The target here is the small ribosomal subunit protein bS20 from Chloroflexota, a small helical protein that binds ribosomal RNA. Its surface is crowded with lysine and arginine, but the patch in question is mixed: Arg30, Lys38 and Lys46 lie close to Asp39, Glu42 and Glu43, with small polar residues such as Ser34 and Ser40 in between. The chemical problem is to satisfy positive and negative charges that are near neighbours, without placing like against like. Everything said below about structure or binding comes from computed predictions; nothing has been measured at the bench.

Target sequence: MPSLKSNRSQSNKYNVNLSIKTAIKSSITRLRNSVSAKDSAEETEKLLREASKVLDRAAKKNVIHKNNASRKKSRLQQLVNKSK

The binder is an antibody Fv, and residues are numbered sequentially along each chain, not by an antibody scheme.

Starting heavy and light chains: VH: QVQLQESGAELVRPGASVKLSCKASGYTFTSYLMNWVKQRPGQGLEWIGNIYPKDGDINYNQKFKDKATLTVDKSSNTAYIQLSSPTSEDSAVYYCTRGGGGDGYWGQGTTLTVSA VL: DIQLTQSPALMSASPGEKVTMTCSASSSVQDVYWYQQKPRSSPKPWIYLTNSLVSGVPARFSGSGSGTSYSLTISSMEAEDAATYYCQQKYNGIITFGGGTKLELK

Structure prediction before any mutation:
Amino acid sequence: MPSLKSNRSQSNKYNVNLSIKTAIKSSITRLRNSVSAKDSAEETEKLLREASKVLDRAAKKNVIHKNNASRKKSRLQQLVNKSK
Amino acid sequence: QVQLQESGAELVRPGASVKLSCKASGYTFTSYLMNWVKQRPGQGLEWIGNIYPKDGDINYNQKFKDKATLTVDKSSNTAYIQLSSPTSEDSAVYYCTRGGGGDGYWGQGTTLTVSA
Amino acid sequence: DIQLTQSPALMSASPGEKVTMTCSASSSVQDVYWYQQKPRSSPKPWIYLTNSLVSGVPARFSGSGSGTSYSLTISSMEAEDAATYYCQQKYNGIITFGGGTKLELK
């Protein structure tokens, strides 16, 4: 049976991982919406940098694998490039 | 430096169509949406619509769809708004603005007065 | 159609006071943009993407919010901050402005 300390630690880890995964989804959605709305290059590039930062942080915290983060960043860069 | 230079003040009679211009310089005209915004004296900002000069794609505020026509001339880096059948309700300052982000710019505004 | 309601419509603050004004959306929006306008002048971009300051905007300004509730805060009022502030959102190429908050120096 897990101790009280072990249960609190598992709950905290679950909540942190959910928060990070939510941030990934939110940052990608913001970028995709900016591209489809034909926003300025400065605004779209800022959103790309922010999405990249969130993905890198998630990989550093082992929420996603670094190869997954790299693949997503590449696909998002391609999306931005095609919109130009 | 980025500049949006709008045409001079206009005084028109009701029903006399008018076309206002916004000449852009200092950036790649085709790379940014151009927005038009109306502001009546002492009132807030009202978005009219925008146009993407690269392909001519337009979004209109529903209120202005039968009032305003947005066009561009890519060879002169100029955006236009034409107002059909002006009434006193159309008396306002009209701004062009290259929208968005930390790189947003606004023209100086064109005052349109529709007299009786 | 998304509507933005700014509150209060009119407020005043003394130098050094903290100022907070709000922008409420009728349904969830992704980001809010803020503009400063002084009399006889074009609106100036002030805050973009909810919380990013436009270059040259003093650090005493900040933006925050999510969903339907957004705010602009001035940590310490200065005389030059007296102006009308407009919030704006955009969705699917459509732009909506709030009605404005006029901030006066007390």

In the starting model, heavy-chain Leu33 and Tyr52 pack against target Lys38, while heavy-chain Asp103 hydrogen-bonds to Ser40 and lies close to the like-charged Glu42. On the light chain, Asp31 forms a salt bridge with Arg30, Lys90 does the same with Asp39 and Glu43, and Leu49 packs over Glu43, Lys46 and Leu47. This design is the first baseline.

The first mutant changes heavy-chain Asp57 to Thr, in CDR-H2. If I had to sum up the edit in a word, it'd be better, as a prediction, and Thr57 joins the baseline. The contacts don't tell us why. Neither Asp57 nor Thr57 has a steady contact with the target, and the one recorded change elsewhere is a loss: light-chain Gln30 gives up its hydrogen bond to target Asn33.

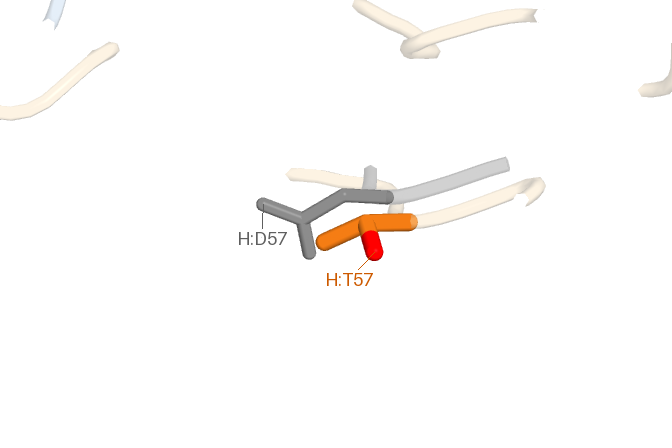
Heavy-chain Asp57 to Thr, with the old side chain in gray and the new one in orange; target residues are blue in these close-ups, but none is near enough to be drawn here. The close-ups each come from a single predicted structure, whose polar contacts are dashed; some don't hold up in repeat predictions, and the text doesn't count them.

Next comes heavy-chain Gly101 to Glu, in CDR-H3. The predicted affinity shows a large loss, so Gly101 stays. Glycine only grazes Ser40 and Glu43. Glu101 packs on Asp39 and Glu43 and gains a backbone hydrogen bond to Glu43, but its carboxylate lies close to that of Asp39. Nearby, heavy-chain Asp103 loses its hydrogen bond and packing with Ser40 and shifts its like-charge proximity from Glu42 to Glu43. The likely reason is repulsion: this corner of the target is already acidic.

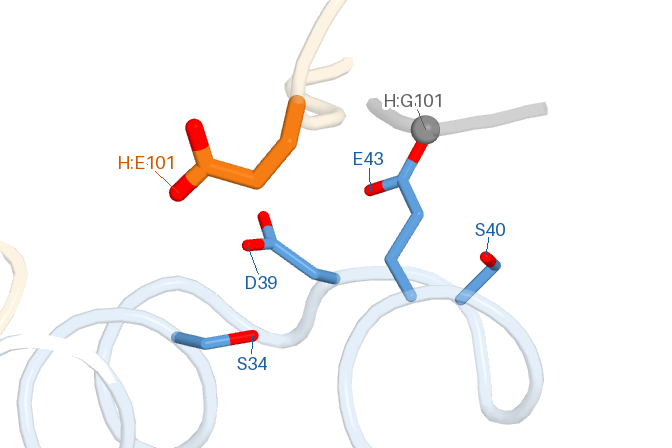
Heavy-chain Gly101 to Glu, shown with target Ser34, Asp39, Ser40 and Glu43.

The following mutant combines heavy-chain Tyr52 to Asp, in CDR-H2, with heavy-chain Gly100 to Asn, in CDR-H3. The effect is predicted to be strongly unfavorable for binding, and the baseline is unchanged. Tyr52 packs on Lys38; Asp52 exchanges that for a salt bridge with the same lysine. Asn100, like the glycine before it, makes only marginal contact with Asp39 and Glu43. Around them, Tyr32 no longer packs on Asp39, Leu33 loses its backbone-to-backbone hydrogen bond with Lys38, and Asp103 no longer packs on Glu42. The new salt bridge evidently doesn't make up for the damage, but the pair can't tell us which edit causes it.

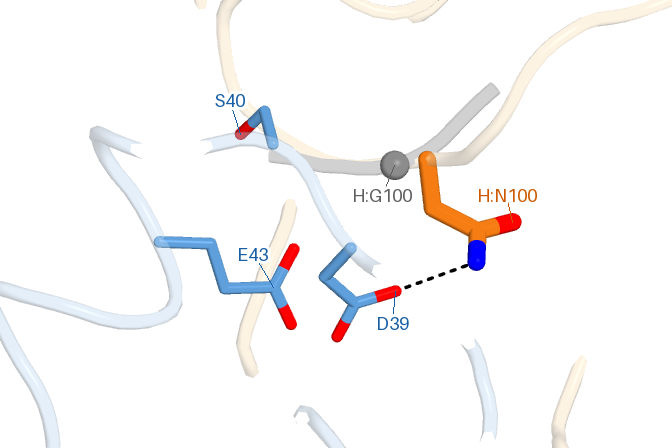
Heavy-chain Gly100 to Asn, one edit of the pair, shown with target Asp39, Ser40 and Glu43.

On the light chain, a double mutant takes Gln30 to Tyr in CDR-L1 and Leu49 to Trp in CDR-L2. Due to this pair, the modelled interaction is badly undermined, and neither edit is kept. Tyr30 still packs on Arg30, as Gln30 does. Trp49 keeps Glu43 and Lys46 but loses Leu47. The heavy chain suffers too: Tyr32 loses its packing on Asp39, Leu33 its backbone hydrogen bond with Lys38, and Asp103 its packing on Ser40. Trp49 may simply be too bulky for leucine's place, though with two edits together that remains a guess.

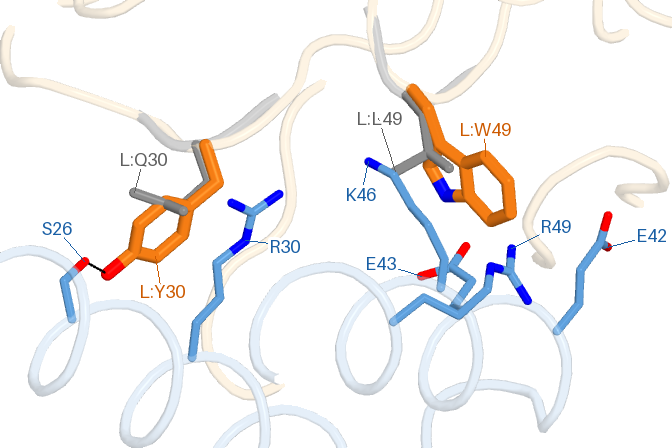
Light-chain Gln30 to Tyr and Leu49 to Trp, with the old binder laid onto the new pose, near target Ser26, Arg30, Glu42, Glu43, Lys46 and Arg49.

Heavy-chain Leu33 to Asn, in CDR-H1, is the next edit. In a word, the prediction is better, and Asn33 enters the baseline. Leu33 packs on Lys38 and shares a backbone-to-backbone hydrogen bond with it. Asn33 keeps all of that, and its side chain adds a hydrogen bond to the backbone of Ala37. A polar side chain probably suits this spot because there is exposed backbone to bond with. Light-chain Lys90 and Asn92 also gain backbone hydrogen bonds to target Asn33, and Gln30 packs on Thr29, while Tyr48 loses its packing on Lys46.

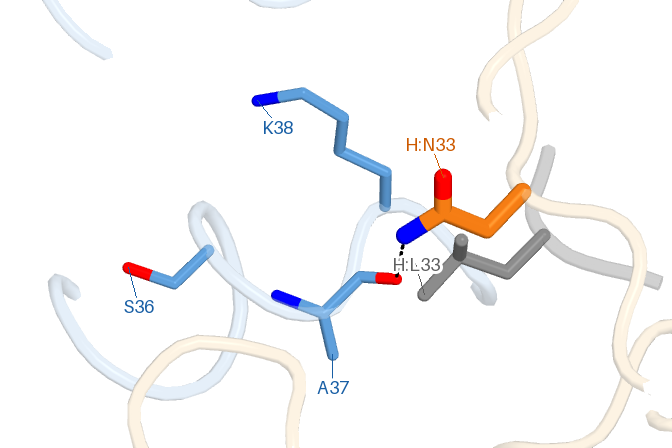
Heavy-chain Leu33 to Asn, shown with target Ser36, Ala37 and Lys38.

Its neighbour is edited next, heavy-chain Tyr32 to Pro. Predicted affinity is at parity, so the baseline keeps Tyr32. The tyrosine packs on Lys38, Asp39 and Ser40; the smaller proline holds only Ser40. Heavy-chain Arg98 loses a hydrogen bond to the backbone of Asp39, and light-chain Tyr33 loses its contacts with Glu43. In partial exchange, light-chain Gln30 hydrogen-bonds to Ser26 and packs on Arg30. The aromatic ring's packing here seems to be worth little by itself.

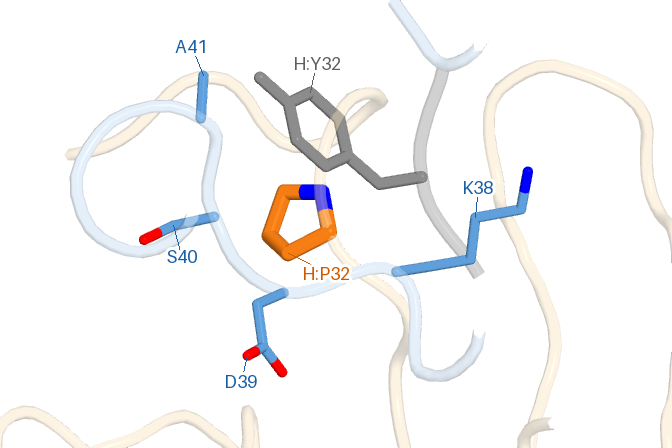
Heavy-chain Tyr32 to Pro, shown with target Lys38, Asp39, Ser40 and Ala41.

In CDR-H3, heavy-chain Asp103 becomes Asn. The expected effect is neutral for binding, and Asp103 remains. The aspartate hydrogen-bonds to and packs on Ser40, at the price of lying close to Glu42. Asn103 gives up Ser40 and hydrogen-bonds to Glu42 instead. Plausibly, relief from like charge offsets the lost serine contacts.

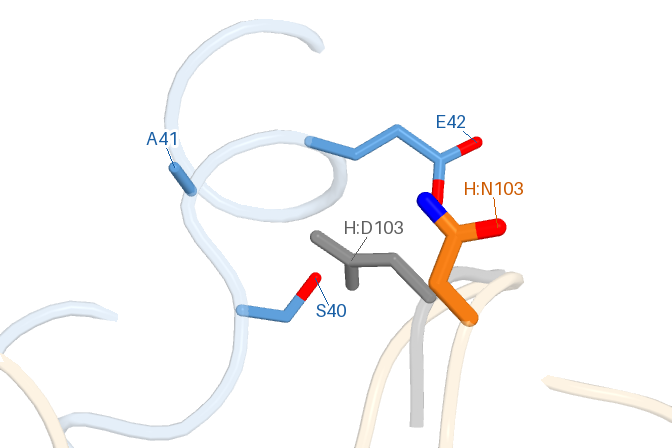
Heavy-chain Asp103 to Asn, shown with target Ser40, Ala41 and Glu42.

Another double mutant pairs heavy-chain Ser31 to Lys, in CDR-H1, with light-chain Ile95 to Pro, in CDR-L3. Due to these edits, the interaction is predicted to be reinforced, and both enter the baseline. Ser31 only brushes Lys38, Ser83 and Lys84, whereas the longer Lys31 packs on Lys84. Position 95 has no steady target contact before or after. Light-chain Gln30 now packs on Arg30 and hydrogen-bonds to Asn33, and Tyr48 packs on Lys46, while heavy-chain Tyr32 and Asn33 lose packing on Lys38. Extra reach at position 31 may help, but the pair doesn't separate it from Pro95.

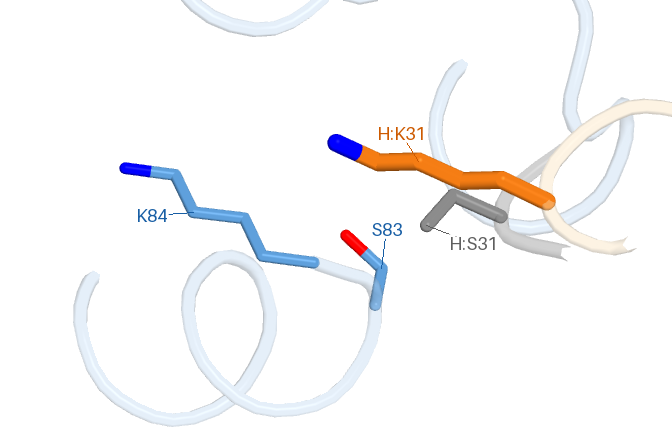
Heavy-chain Ser31 to Lys, one edit of the pair, shown with target Ser83 and Lys84.

Back in CDR-H2, heavy-chain Thr57 becomes Glu. In a word, the prediction is neutral, and Thr57 stays. Neither residue has a steady target contact; the only change noted is that heavy-chain Tyr32 packs on Lys38 again. Since an acid does as well as threonine here, losing negative charge is a poor explanation for the earlier Asp57 to Thr result.

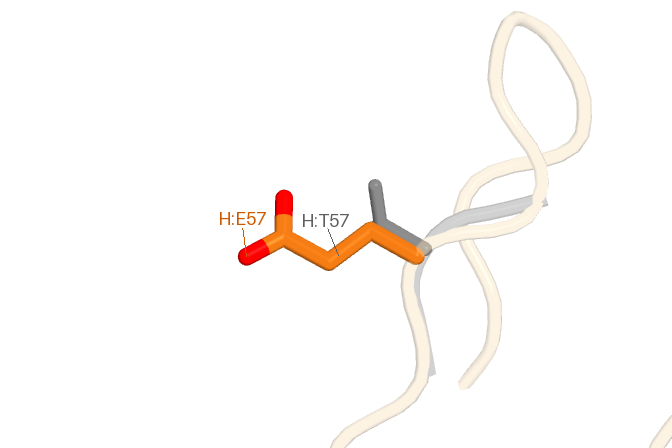
Heavy-chain Thr57 to Glu, with no target residue near enough to be drawn.

A further pair joins heavy-chain Lys31 to Trp with light-chain Gln30 to Tyr. Predicted affinity is again at parity, and the baseline keeps Lys31 and Gln30. Trp31 only skims Lys38 and Lys84, losing the lysine's packing. Tyr30 gives up the hydrogen bond to Asn33 but spreads over Ser26, Thr29 and Arg30. Heavy-chain Gly101 loses a backbone hydrogen bond to Ser40. Tyr30's broader packing may balance the losses, though the two edits could also be offsetting each other in ways the contacts don't show.

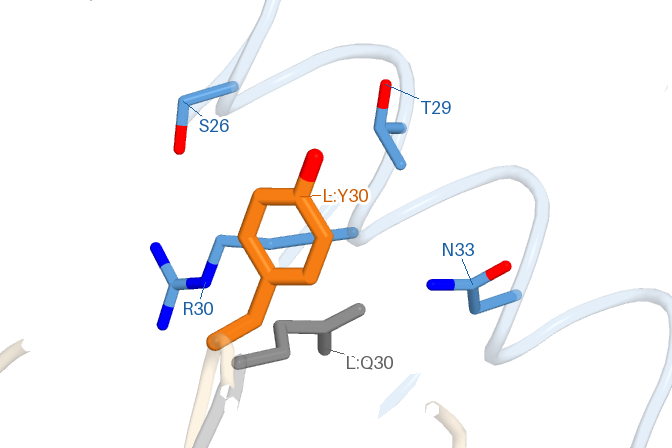
Light-chain Gln30 to Tyr, one edit of the pair, shown with target Ser26, Thr29, Arg30 and Asn33.

Heavy-chain Asn35 to Arg, in CDR-H1, follows. The modelled effect is neutral for binding, so Asn35 stays. Asn35 scarcely meets Asp39, while Arg35 forms a salt bridge with it. Heavy-chain Asn33 regains packing on Lys38, and light-chain Tyr91 loses packing on Ser34. The added salt bridge may bring little because light-chain Lys90 already pairs with Asp39.

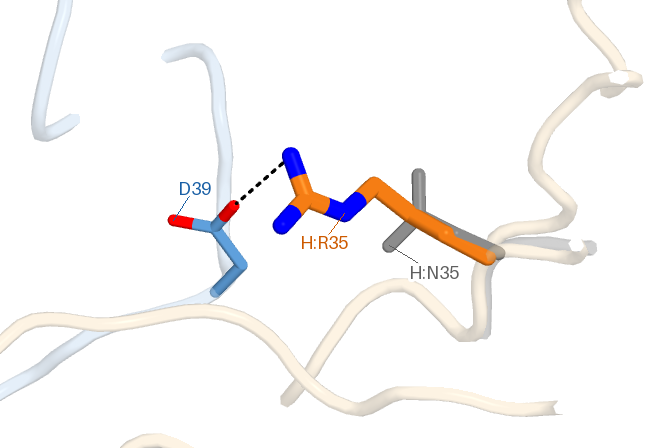
Heavy-chain Asn35 to Arg, shown with target Asp39.

Now heavy-chain Asn33 to Asp, a change from amide to acid at nearly constant size. Due to this edit, the interaction is predicted to be severely undermined, and Asn33 stays. Asn33 hydrogen-bonds to the backbone of Ala37 and, through its own backbone, to that of Lys38. Asp33 loses these bonds and barely meets either residue. Tyr32 loses Asp39, Gly101 loses its backbone bond to Ser40, and Asp103 loses its hydrogen bond to the backbone of Ala41. Light-chain Tyr91 gains a hydrogen bond to Asp39, which is no compensation. A charged carboxylate seems a poor stand-in for the neutral amide, even with Lys38 nearby.

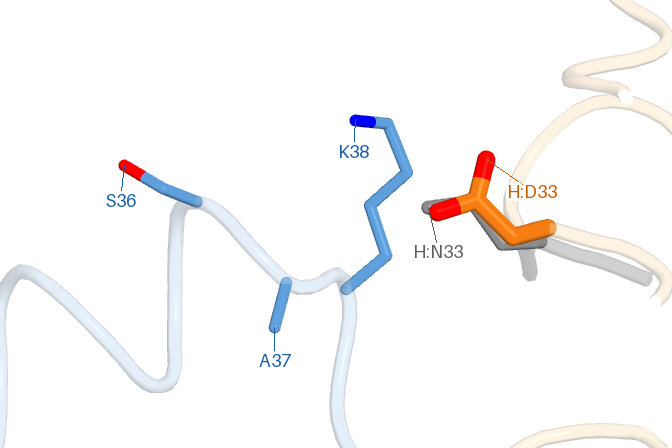
Heavy-chain Asn33 to Asp, shown with target Ser36, Ala37 and Lys38.

On the light chain, Leu49 becomes Arg. In a word, the prediction is worse, and by a wide margin; Leu49 stays. The leucine packs on Glu43, Lys46 and Leu47. Arg49 forms a salt bridge with Glu43 and packs on Arg30 and Leu47, but it also sits close to Arg30's like charge and loses its packing on Lys46. Across the interface, heavy-chain Asn33 loses its backbone hydrogen bond with Lys38, and Asp103 loses its packing on Ser40 and its bond to the backbone of Ala41. Repulsion from the target's own basic residues probably outweighs the salt bridge.

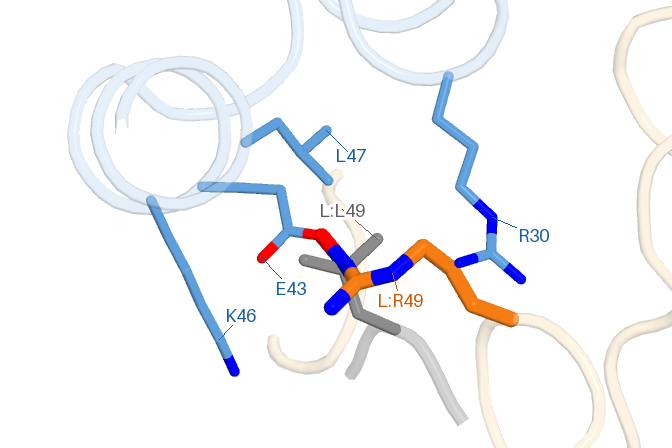
Light-chain Leu49 to Arg, shown with target Arg30, Glu43, Lys46 and Leu47.

The next mutant combines heavy-chain Asn33 to Thr with light-chain Tyr91 to Leu, in CDR-L3. Predicted affinity shows a plain loss, and neither edit is kept. Thr33 preserves the hydrogen bonds to Ala37 and Lys38. Leu91 preserves nothing: Tyr91 packs on target Asn33, Ser34 and Ala37 and hydrogen-bonds to Glu43, and the leucine has no steady contact at all. The contacts put suspicion on position 91, since leucine lacks tyrosine's ring and hydroxyl, but the pair alone can't prove it.

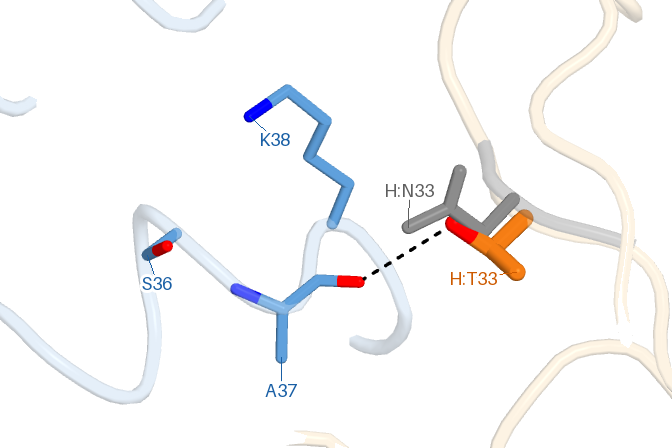
Heavy-chain Asn33 to Thr, one edit of the pair, shown with target Ser36, Ala37 and Lys38.

Heavy-chain Lys31 to Glu and Asn33 to Asp are then made together. The effect is predicted to be highly unfavorable for binding, and the baseline stands. Glu31 loses the packing on Lys84 and only touches Lys38 lightly. Asp33 again loses the hydrogen bonds to Ala37 and Lys38, and Gly101 and Asp103 lose contacts with Ser40 and Ala41. Asp33 alone already gives a large predicted loss, so this pair says little about Glu31.

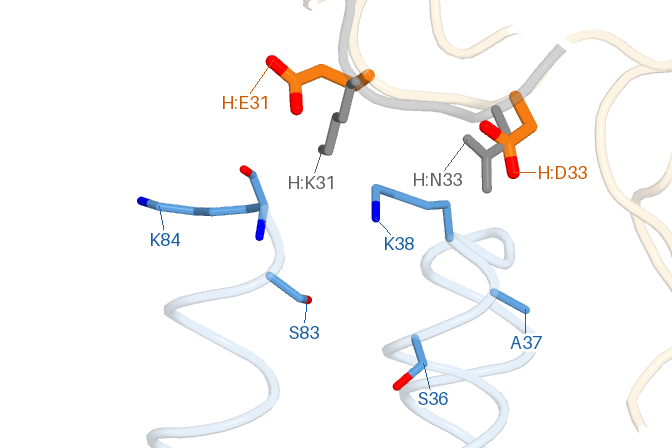
Heavy-chain Lys31 to Glu and Asn33 to Asp, shown with target Ser36, Ala37, Lys38, Ser83 and Lys84.

The longer acid is tried at the same position, heavy-chain Asn33 to Glu. Due to this edit, the modelled interaction is heavily undermined, and Asn33 stays. Glu33 packs on Lys38 but loses the hydrogen bonds to Ala37 and Lys38. Gly101 loses its bond to Ser40, and Asp103 its packing on Ser40 and its bond to the backbone of Ala41. As with Asp33, acidic character appears not to suit a place that rewards neutral polarity.

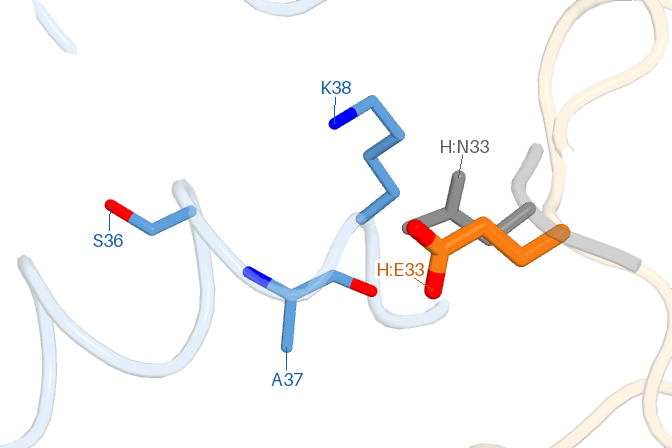
Heavy-chain Asn33 to Glu, shown with target Ser36, Ala37 and Lys38.

Light-chain Tyr91 to Ile tests position 91 by itself. In a word, the prediction is worse, and the drop is large; Tyr91 stays. Ile91 merely grazes target Asn33, losing the packing on Ser34 and Ala37 and the hydrogen bond to Glu43. Heavy-chain Tyr32 and Asn33 gain packing on Lys38, but Gly101 loses its bond to Ser40, and Asp103 loses backbone-mediated contacts at Ala41 and Glu42. An aliphatic side chain probably can't replace tyrosine's mix of aromatic surface and polar hydroxyl.

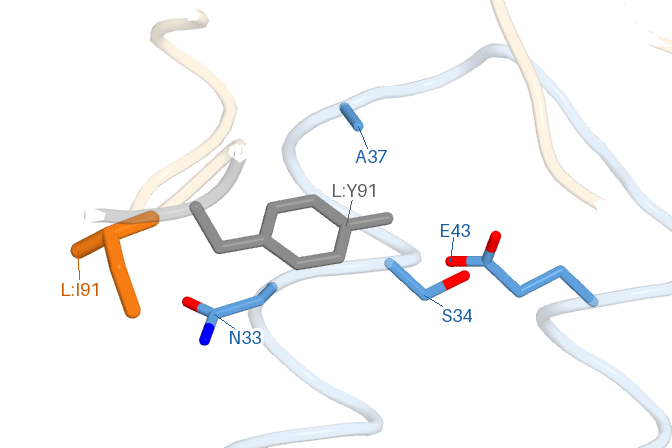
Light-chain Tyr91 to Ile, shown with target Asn33, Ser34, Ala37 and Glu43.

That leaves the baseline carrying heavy-chain Lys31, Asn33 and Thr57 and light-chain Pro95 as the best design of the run, with a predicted affinity far better than the start's.

Final heavy and light chains: VH: QVQLQESGAELVRPGASVKLSCKASGYTFTKYNMNWVKQRPGQGLEWIGNIYPKDGTINYNQKFKDKATLTVDKSSNTAYIQLSSPTSEDSAVYYCTRGGGGDGYWGQGTTLTVSA VL: DIQLTQSPALMSASPGEKVTMTCSASSSVQDVYWYQQKPRSSPKPWIYLTNSLVSGVPARFSGSGSGTSYSLTISSMEAEDAATYYCQQKYNGIPTFGGGTKLELK

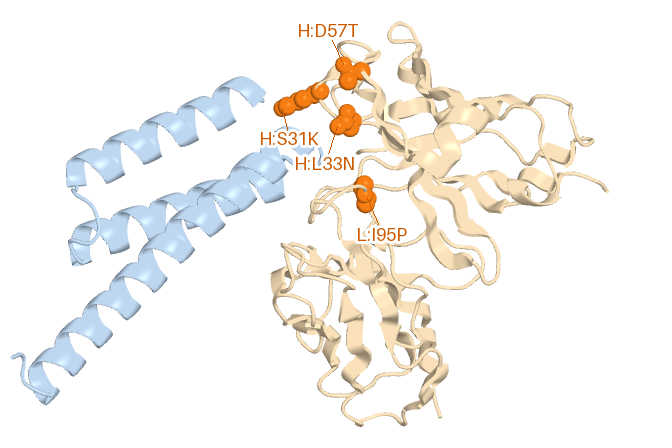
The whole final complex, with the target in pale blue, the binder in pale orange, and the side chains that differ from the start as orange spheres.

What the predictions favor is a binder that matches this patch residue by residue. Heavy-chain position 33 wants a small, neutral, polar side chain that can reach the backbone of Ala37: Asn is predicted to beat Leu, Asp and Glu fail badly, and Thr keeps the bonds but was tried only alongside a change at position 91. Light-chain position 91 wants Tyr; Ile fails alone, and Leu fails in company. Light-chain position 49 favors Leu over Arg, with Trp doubtful because it came with another edit.

Near Asp39, Glu42 and Glu43, avoid adding acid: heavy-chain Gly101 is best left small. Asp103 is tolerated there, and Asn does equally well. Light-chain Asp31 and Lys90 supply the complementary charges for Arg30 and for Asp39 and Glu43, though neither was varied. Heavy-chain Tyr52 is worth keeping over Lys38, with the caution that its replacement was tested only in a pair.

Other positions are more forgiving. Heavy-chain positions 32 and 35 accept quite different side chains, and Thr57 and Glu57 are equivalent. Lys31 and Pro95 help as a pair, with the credit undivided. The broader lesson is that a new salt bridge doesn't guarantee a predicted gain here; keeping the polar and packing contacts around it matters at least as much.